The surface of the target that this nanobody covers is mostly helical and chemically mixed, with greasy side chains set among polar and positively charged ones. The target is an antibiotic biosynthesis monooxygenase family protein from Sphaerisporangium, and the sequence shown may be only one of its domains. Every structure here is computed, and so is every effect, each resting on how a structure prediction model scores the interface; nothing is measured.

Target sequence: MLAYINTFVIKGDDRVFEELMAAHEEYLRTQPGFGGFELNRSDTRPGEYVNIVQWSDEDSHARLRSTKTFQVQVTNMLGIADVSCSEVVVAGADADVQSSAQSV

Starting nanobody: QVKLEESGGGLVQAGGSLRLSCAASGSTSRLGLLGWFRQAPGKEREFVADIYLNAGIIYYADSVKGRFTIYRDNYKNTVYLQMNSLKPEDTAVYYCNALVIGTTDEYWGQGTQVTVSS

Computed backbone of the complex, before any changes:
């Protein structure tokens, strides 16, 4: 499992962004290799969101990126938000291992 | 209304290079994505590369990574596709594609033929 982590900084209406992300989640759930979706709003930095999406492998995400629906949704999200950080990490069923593997 | 005009296609020997251009005109103030797809005879149109104009995010199809480079003219709504180390398998009609922020409308060019001979 891979986790695709994106930090969005909203320039405008948080509600519009949340609606776009809900539609994006609904689309992603239909795609082969989808593994999970989180959208987390920062408690301390207004207008900042962390999105985490899990995919079975890079090929599954590459197929997603080539779809028109993905391209339209991302185009519209990037019209009202900037991406300040992007990261891909190994994710898995080993949540206990990840919790005990603290920072560093 | 966005109009796309491709140029730069042609015939080239395997291992050679070409640069495609796509110029966007018309209502371009909210242009959000420019990119390239290609279609070989009897095959489905396939993604090649794109650039999300606001963030500068670029994606490539795996089949072209390391050989093709997409980039934008800083002063124009023009995108280029530099194609190096061309293979016969790259033979296709290459289409420019555009998306406008806040819509679901797709805009396509007429296509430019790229033919790679062995």
């Amino acid at each position: 499992m891979l986790a695709y982590i994106n930090t969005f900084v909203i320039k405008g209406d948080d509600r519009v962004f949340e609606e776009l992300m809900a539609a994006h989640e609904e689309y992603l759930r239909t795609q082969p290799g989808f593994g999970g979706f989180e959208l987390n709003r920062s408690d301390t930095r207004p207008g900042e969101y962390v999105n985490i999406v899990q995919w079975s492998d890079e090929d599954s995400h590459a197929r997603l990126r080539s779809t028109k629906t993905f391209q339209v949704q991302v185009t519209n999200m990037l019209g009202i938000a900037d991406v300040s950080c992007s990261e891909v990490v190994v994710a898995g069923a080993d949540a206990d291992v990840q919790s005990s593997a603290q920072s560093v | 209304q966005v109009k796309l005009e491709e140029s730069g296609g042609g015939l080239v020997q395997a291992g050679g290079s070409l640069r495609l251009s796509c110029a966007a005109s018309g209502s371009t103030s909210r242009l959000g994505l420019l990119g390239w797809f290609r279609q070989a005879p009897g095959k489905e149109r396939e993604f090649v590369a794109d650039i999300y104009l606001n963030a500068g995010i670029i994606y490539y199809a795996d089949s072209v990574k390391g050989r093709f480079t997409i980039y934008r003219d800083n002063y124009k709504n023009t995108v280029y596709l530099q194609m190096n180390s061309l293979k016969p398998e790259d033979t296709a009609v290459y289409y420019c594609n555009a998306l406008v922020i806040g819509t679901t409308d797709e805009y396509w060019g007429q296509g430019t033929q790229v033919t790679v001979s062995s």

Residues are numbered sequentially along each chain, not by an antibody scheme. In the starting model, the binder's CDR2 lies over the target's Arg65, Phe70, Val74, Thr75 and Leu78. Its CDR1 touches the target's Gln71, and its CDR3 runs along Lys68, Gln71, Val72, Asn76 and Gly79. Framework residues Phe37, Phe47 and Trp108 add contacts with the target's Ser66 and Lys68. The starting design is the first baseline, and a variant replaces it only when predicted to be better.

### Variant 1: L33V

The thing to know about L33V is that it weakens the predicted interaction with the target, and by a large margin. Leu33, in CDR1, rests against the target's Gln71 in the baseline. With valine there, the model no longer gives the residue a trustworthy position. Valine is the smaller side chain, so it may simply offer too little surface to Gln71. The baseline is unchanged.

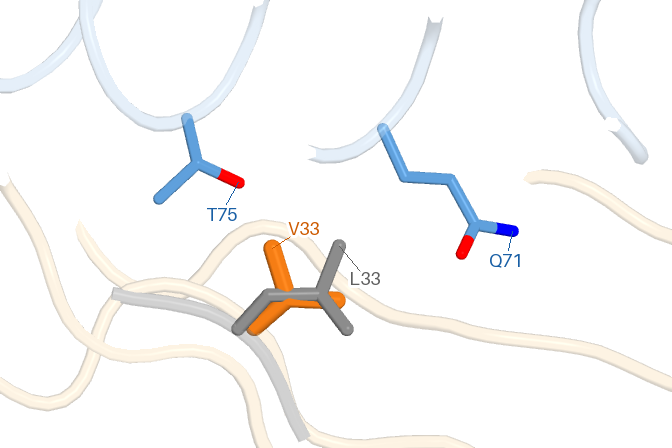
L33V in close-up, with the old side chain in gray, the new one in orange and the target's Gln71 and Thr75 in blue. In every panel, a dashed line is a polar contact in that particular model; the text counts only contacts that most of the models share.

### Variant 2: L99S+G102S

What is modeled in this case is L99S+G102S, and it appears to impair predicted binding to the target severely. Both residues are in CDR3. Leu99 packs against the target's Gln71 and Val72, while Gly102 hydrogen-bonds to Asn76 through its backbone. Neither serine is placed with confidence. Serine is small and polar, which probably suits the contact with Val72 poorly, but the pair cannot be separated here. The baseline stays.

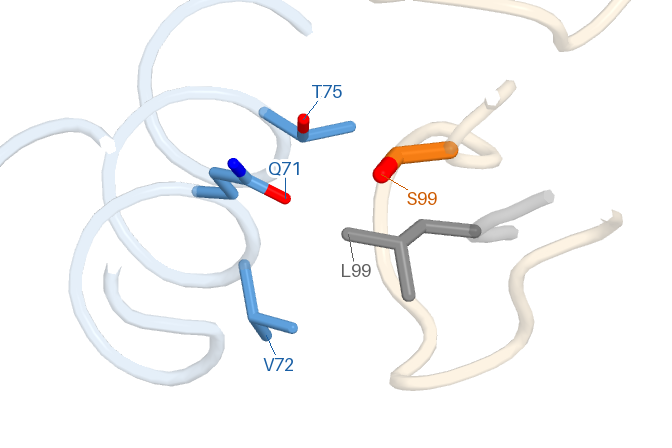
L99S in close-up, with the target's Gln71, Val72 and Thr75.

### Variant 3: Y52H+Y59M

The likely effect of Y52H+Y59M is that predicted binding gets much weaker. These two CDR2 tyrosines cover neighboring parts of the target: Tyr52 lies on Val74, Thr75 and Leu78, and Tyr59 on Arg65 and Phe70. Neither replacement has a reliable modeled position. Histidine is smaller and more polar than tyrosine, and methionine lacks an aromatic ring, so either change could cost contact. The result does not say which matters more, and the baseline is kept.

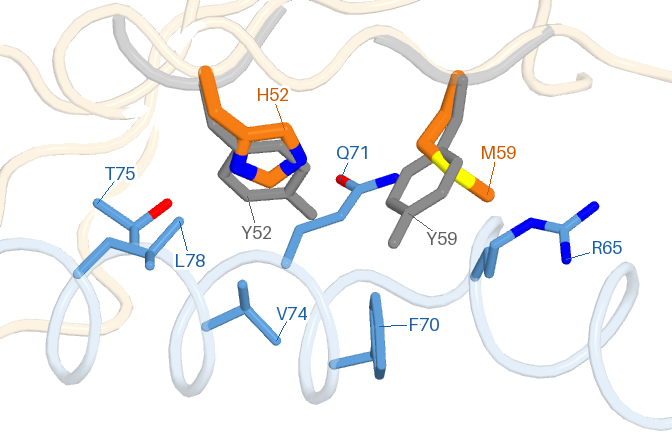
Y52H+Y59M laid onto the earlier design's pose, with the target's Arg65, Phe70, Gln71, Val74, Thr75 and Leu78.

### Variant 4: Y52N

Binding to the target under Y52N is predicted to be greatly impaired. This edit changes CDR2 position 52 alone. The baseline tyrosine spreads over the target's Val74, Thr75 and Leu78, whereas the model cannot settle the asparagine. Asparagine is small and polar and has no ring, so it probably cannot replace tyrosine's broad contact with this partly greasy patch. The baseline does not change.

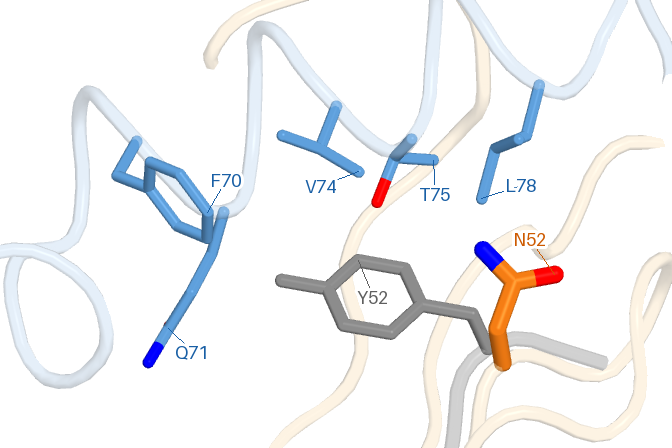
Y52N laid onto the earlier design's pose, with the target's Phe70, Gln71, Val74, Thr75 and Leu78.

### Variant 5: D50L+V100N

The thing to know about D50L+V100N is that it strongly weakens the predicted interaction with the target. Asp50, in CDR2, makes only marginal contact with the target's Gln71, and the new leucine actually packs there. Val100, in CDR3, is at the fringe of Thr75 and Asn76, and asparagine is no closer. Elsewhere, the binder's Glu106 loses its contact with the target's Lys68. These modest shifts do not account for so large a predicted drop. The baseline remains.

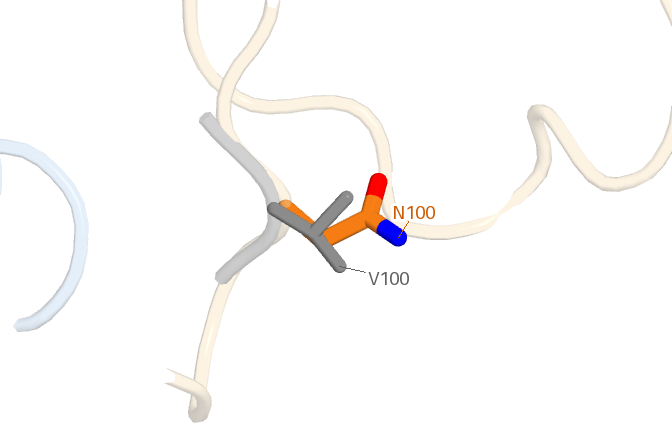
V100N in close-up; no target residue is near enough to be drawn.

### Variant 6: Y59R

What is modeled in this case is Y59R, and it appears to impair predicted binding to the target by a wide margin. In the baseline, Tyr59 of CDR2 packs on the target's Arg65 and Phe70. The arginine has no dependable position in the model. It would bring a positive charge toward the positively charged Arg65, so repulsion is a plausible reason. The baseline is not replaced.

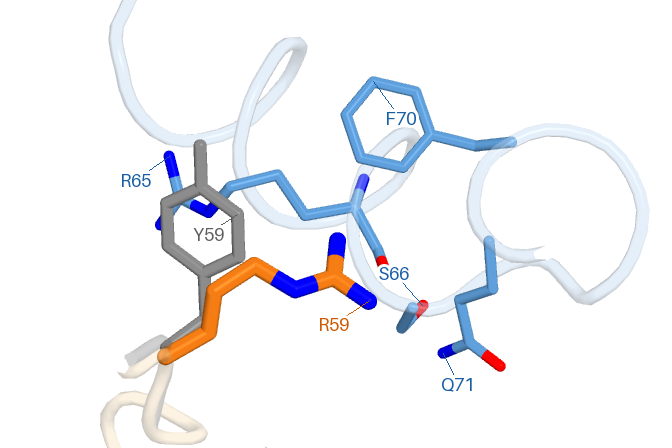
Y59R laid onto the earlier design's pose, with the target's Arg65, Ser66, Phe70 and Gln71.

### Variant 7: N97Q+I101Y

The likely effect of N97Q+I101Y is that predicted binding gets stronger. Both edits are in CDR3. Asn97 hydrogen-bonds to the target's Lys68, while Gln97 hydrogen-bonds to Gln71 instead. Ile101 touches only Gly79, and Tyr101 packs on both Thr75 and Gly79. In CDR2, Ile57 gains packing on the target's Val104, and Tyr59 gains a hydrogen bond to that residue's backbone. The larger tyrosine may help by covering more surface, though the two edits are not tested apart. This variant becomes the baseline.

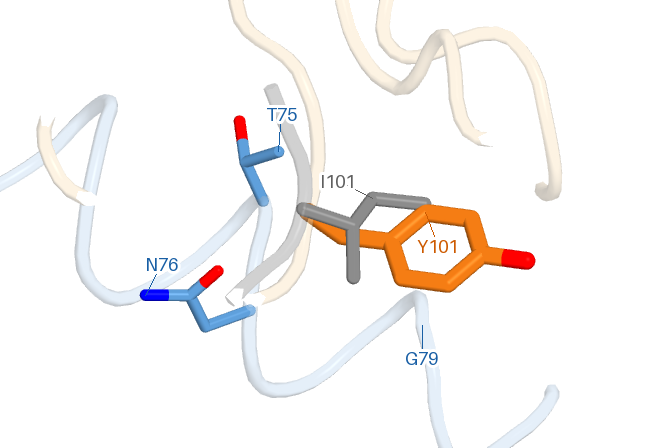
I101Y in close-up, with the target's Thr75, Asn76 and Gly79.

### Variant 8: I57Q+G102Q

Binding to the target under I57Q+G102Q is predicted to be heavily impaired. Ile57, in CDR2, packs on the target's Val104; Gly102, in CDR3, hydrogen-bonds to Asn76 through its backbone. Neither glutamine is confidently placed. Polar glutamine is probably a poorer partner than isoleucine for the nonpolar Val104, but the share of each edit is unknown. The baseline carries on as before.

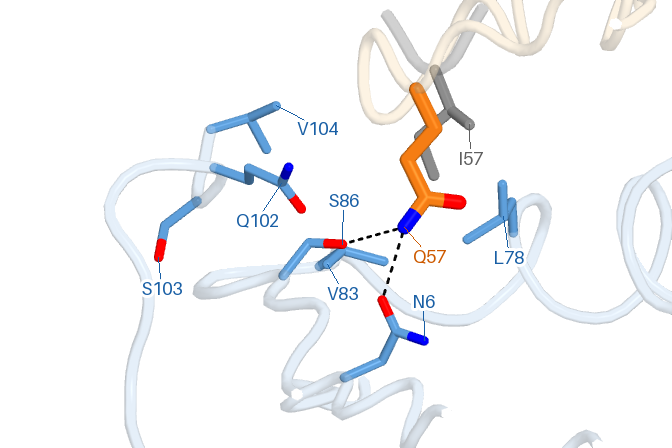
I57Q in close-up, with target residues including Leu78, Val83, Gln102, Ser103 and Val104.

### Variant 9: L33R

The thing to know about L33R is that it weakens the predicted interaction with the target, again by a large amount. At this CDR1 position, arginine keeps leucine's packing on the target's Gln71 and even adds a hydrogen bond to it. Around it, however, Asp50 loses its hydrogen bond to Gln71, Tyr52 its packing on Gln71, and Ile57 its contact with Val104. A long, charged side chain may disturb these neighbors more than its own new bond repays. The baseline holds.

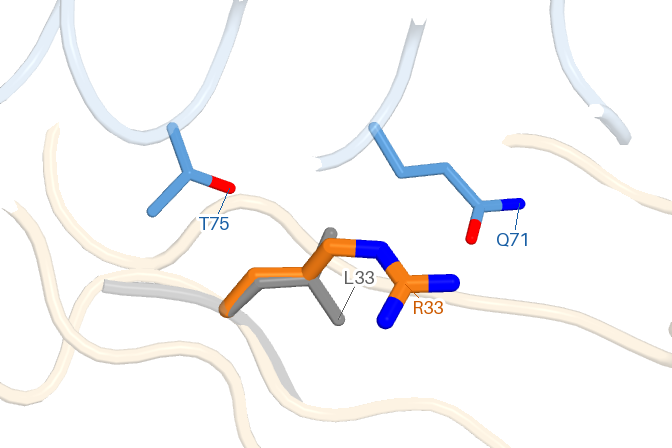
L33R in close-up, with the target's Gln71 and Thr75.

### Variant 10: G102K+E106K

What is modeled in this case is G102K+E106K, and it appears to impair predicted binding to the target greatly. In CDR3 of the baseline, Gly102 makes its backbone hydrogen bond to the target's Asn76, and Glu106 both packs on Lys68 and forms a salt bridge with it. Neither new lysine has a firm position. At 106 the edit exchanges attraction to Lys68 for likely repulsion, although G102K may contribute too. The baseline is retained.

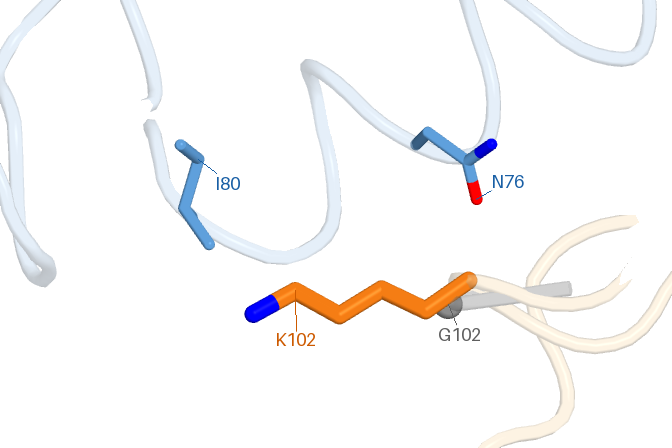
G102K laid onto the earlier design's pose, with the target's Asn76 and Ile80.

### Variant 11: L33Y

The likely effect of L33Y is that predicted binding gets stronger. Tyrosine in this CDR1 position packs on the target's Gln71 and Thr75 and hydrogen-bonds to Gln71, where leucine only packed on Gln71. The neighborhood rearranges: Gln97 shifts its hydrogen bond from Gln71 to Lys68, Asp50 gives up its bond to Gln71, and Glu106 loses its salt bridge with Lys68. Tyrosine's mix of ring and polar group probably suits this mixed surface. The variant becomes the new baseline.

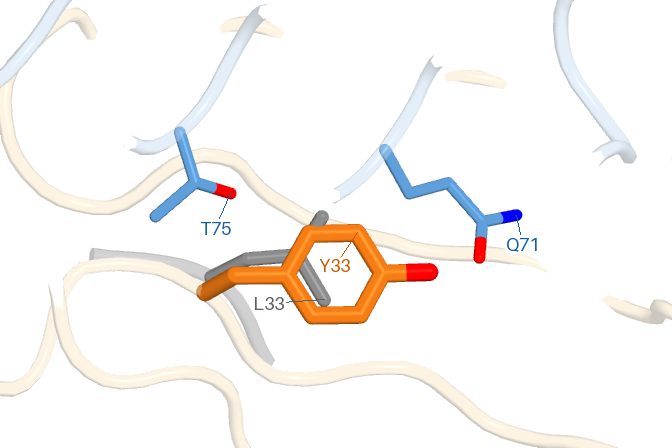
L33Y in close-up, with the target's Gln71 and Thr75.

### Variant 12: Y33W

Binding to the target under Y33W is predicted to be badly impaired. Tryptophan still packs on the target's Gln71 and Thr75, but the hydrogen bond to Gln71 is gone. Two contacts farther off also disappear: framework Phe47 with Ser66, and Tyr59 with the backbone of Val104. Tryptophan is bulkier than tyrosine and lacks its hydroxyl, and either difference could be responsible. The baseline stands.

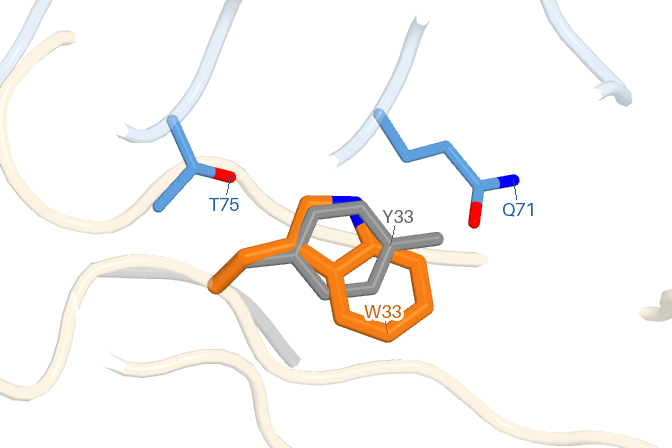
Y33W in close-up, with the target's Gln71 and Thr75.

### Variant 13: Y33F+L99F

The thing to know about Y33F+L99F is that it weakens the predicted interaction with the target substantially. Phe33 keeps the packing on the target's Gln71 and Thr75 but not the hydrogen bond to Gln71, as expected without a hydroxyl. In CDR3, Phe99 packs on Lys68, Val72 and Thr75, whereas Leu99 touched Gln71 and Val72. Asp50 regains a hydrogen bond to Gln71 and Glu106 a salt bridge with Lys68, while Gln97 loses its bond to Lys68. The two edits' effects cannot be divided. The baseline is unaltered.

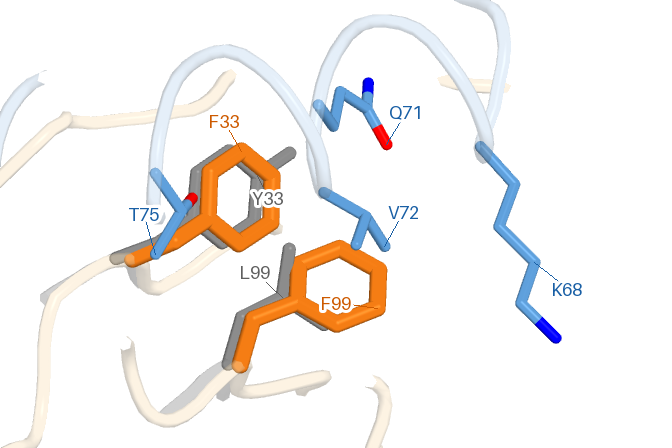
Y33F+L99F in close-up, with the target's Lys68, Gln71, Val72 and Thr75.

### Variant 14: G102L

What is modeled in this case is G102L, and it appears to enhance predicted binding to the target. Leu102, in CDR3, keeps the backbone hydrogen bond to the target's Asn76 and adds a side chain that packs on Asn76 and Ile80. In exchange, Thr103 loses its backbone hydrogen bond to Asn76 and Glu106 its packing on Lys68. The nonpolar contact with Ile80, which glycine cannot provide, is the likely benefit. This variant is carried forward as the baseline.

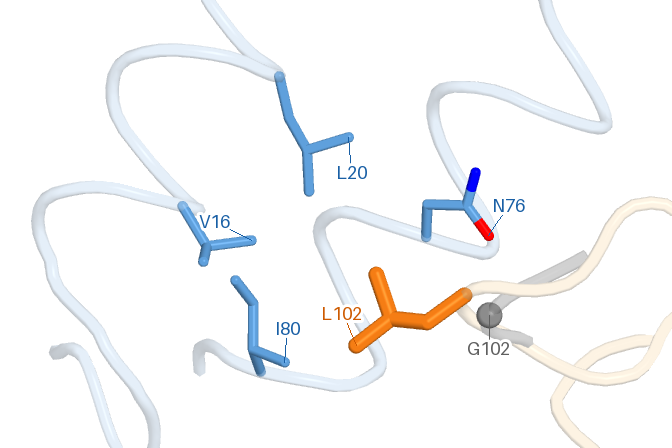
G102L in close-up, with the target's Val16, Leu20, Asn76 and Ile80.

### Variant 15: L102F

The likely effect of L102F is that predicted binding gets weaker, plainly but not drastically. Phenylalanine retains the backbone hydrogen bond to the target's Asn76 and packs on Asn76, Gly79 and Ile80, one residue more than leucine reaches. Glu106 also regains its contact with Lys68. The contacts therefore give no reason for the decline; perhaps the larger ring fits less comfortably. Leu102 stays in the baseline.

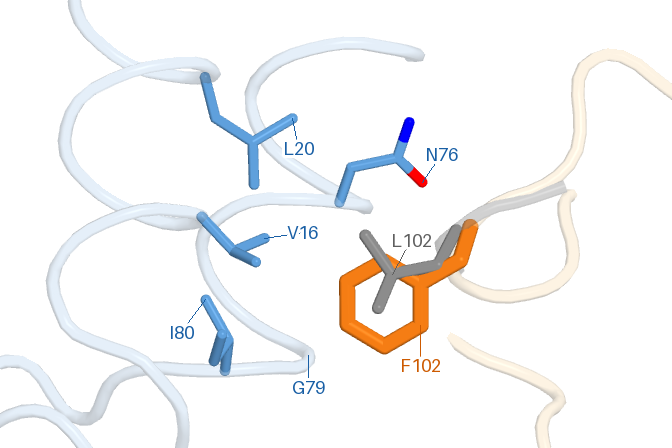
L102F in close-up, with the target's Val16, Leu20, Asn76, Gly79 and Ile80.

### Variant 16: Y33W, with Leu102 present

Binding to the target under Y33W is once more predicted to be strongly impaired, now in a baseline that carries Leu102. Tyr33 again packs on the target's Gln71 and Thr75 and hydrogen-bonds to Gln71. This time the model gives the tryptophan no reliable position at all. The same inference applies: extra bulk, a missing hydroxyl, or both. The baseline persists.

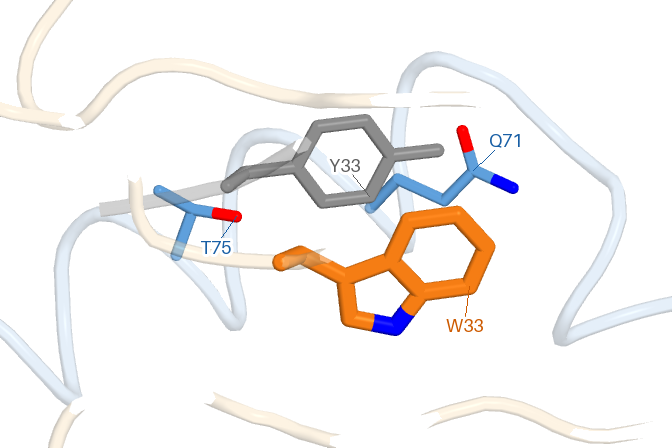
Y33W in close-up, with the target's Gln71 and Thr75.

### Variant 17: Y52I+Y59N

The thing to know about Y52I+Y59N is that it weakens the predicted interaction with the target by a large margin. In this baseline, Tyr52 of CDR2 packs on the target's Gln71, Val74, Thr75 and Leu78. Tyr59 packs on Arg65 and Phe70, and its side chain hydrogen-bonds to the backbone of Val104. Both replacements are poorly defined in the model. Each loses an aromatic ring, which may reduce coverage, but their effects are entangled. The baseline survives.

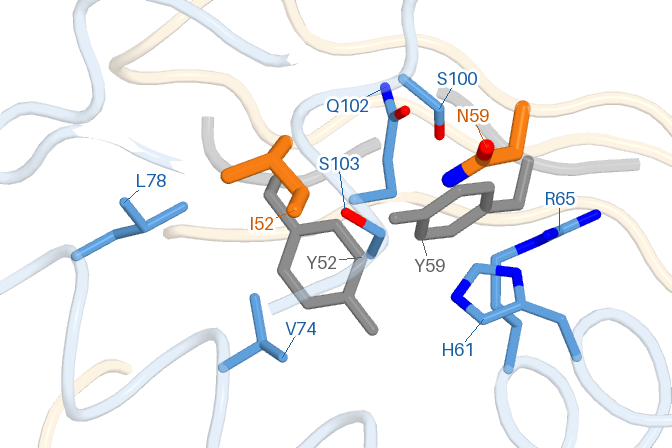
Y52I+Y59N in close-up, with target residues including His61, Arg65, Val74, Leu78 and Gln102.

### Variant 18: Y59M

What is modeled in this case is Y59M, and it appears to impair predicted binding to the target, to a plain rather than large degree. Methionine still packs on the target's Arg65 and Phe70. What disappears is the side-chain hydrogen bond to the backbone of Val104, which methionine has no hydroxyl to make. That loss is the likeliest reason for the decline. Tyr59 remains in the baseline.

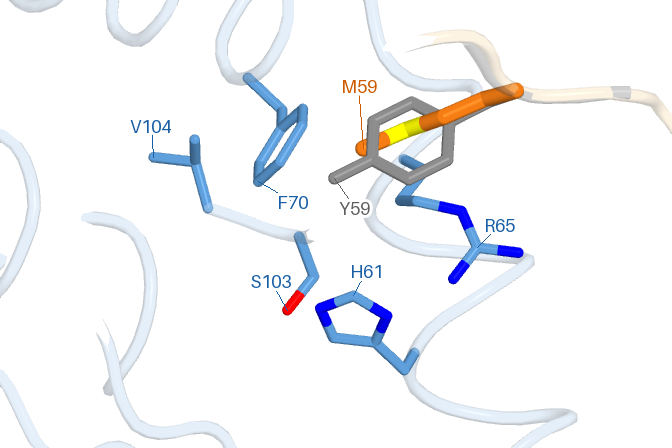
Y59M in close-up, with the target's His61, Arg65, Phe70, Ser103 and Val104.

### Variant 19: Q97G

The likely effect of Q97G is that predicted binding gets neither stronger nor weaker to any clear degree. In this baseline, Gln97 of CDR3 has only fringe contact with the target's Gln71, and glycine has no lasting contact with the target. With so little to lose, a near-neutral result is unsurprising. The baseline is left as it is.

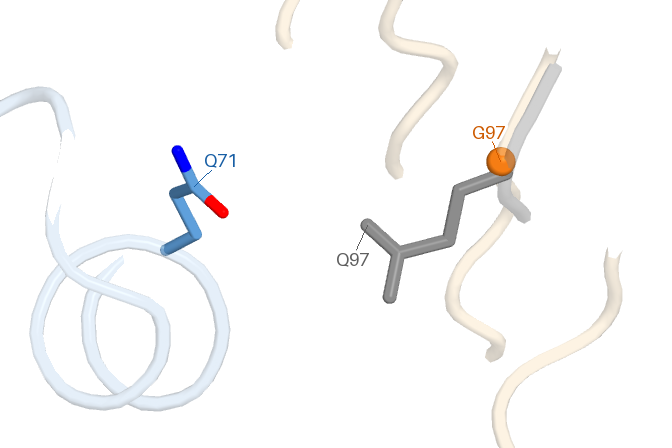
Q97G in close-up, with the target's Gln71.

### The overall best design

The best design by these predictions is the starting nanobody with L33Y+N97Q+I101Y+G102L, and its computed advantage over the start is large.

Final nanobody: QVKLEESGGGLVQAGGSLRLSCAASGSTSRLGYLGWFRQAPGKEREFVADIYLNAGIIYYADSVKGRFTIYRDNYKNTVYLQMNSLKPEDTAVYYCQALVYLTTDEYWGQGTQVTVSS

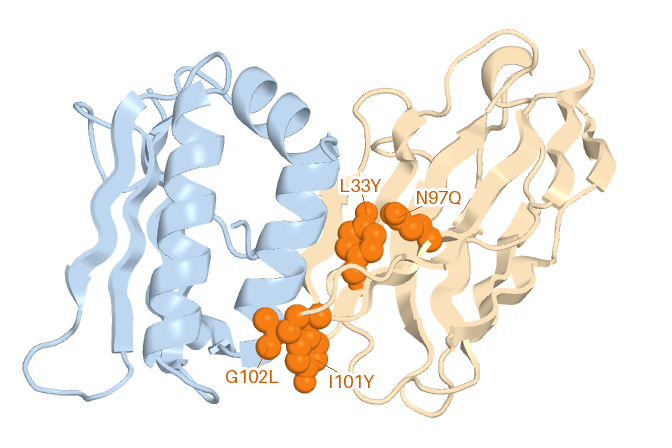
The whole final complex, with the target in pale blue, the binder in pale orange and the side chains that differ from the start as orange spheres.

### What this target wants from a binder

The predictions favor a binder that meets the target's Gln71 and Thr75 with a tyrosine at position 33. Leucine is predicted to be weaker there, and valine, arginine and tryptophan fare worse still; phenylalanine also fails, though only alongside L99F. A ring and a hydroxyl together seem to suit this spot.

In CDR2, they favor keeping Tyr52 over Gln71, Val74, Thr75 and Leu78, and Tyr59 over Arg65 and Phe70 with its bond to the backbone of Val104. Asparagine at 52 and arginine at 59 are costly on their own, methionine at 59 less so. Ile57 offers a nonpolar contact near Val104, but its value is tested only in a joint edit.

In CDR3, a mid-sized nonpolar side chain at 102 is favored beside Ile80: leucine surpasses both glycine and phenylalanine. Polar or charged residues there appear only in losing pairs, so their own cost is uncertain. Leu99 also looks worth keeping, with the same caution. Tyr101 arrives together with Gln97, and since Gln97 later proves dispensable in the model, the tyrosine may carry more of that gain. Near Lys68 and Arg65, added positive charge is best avoided.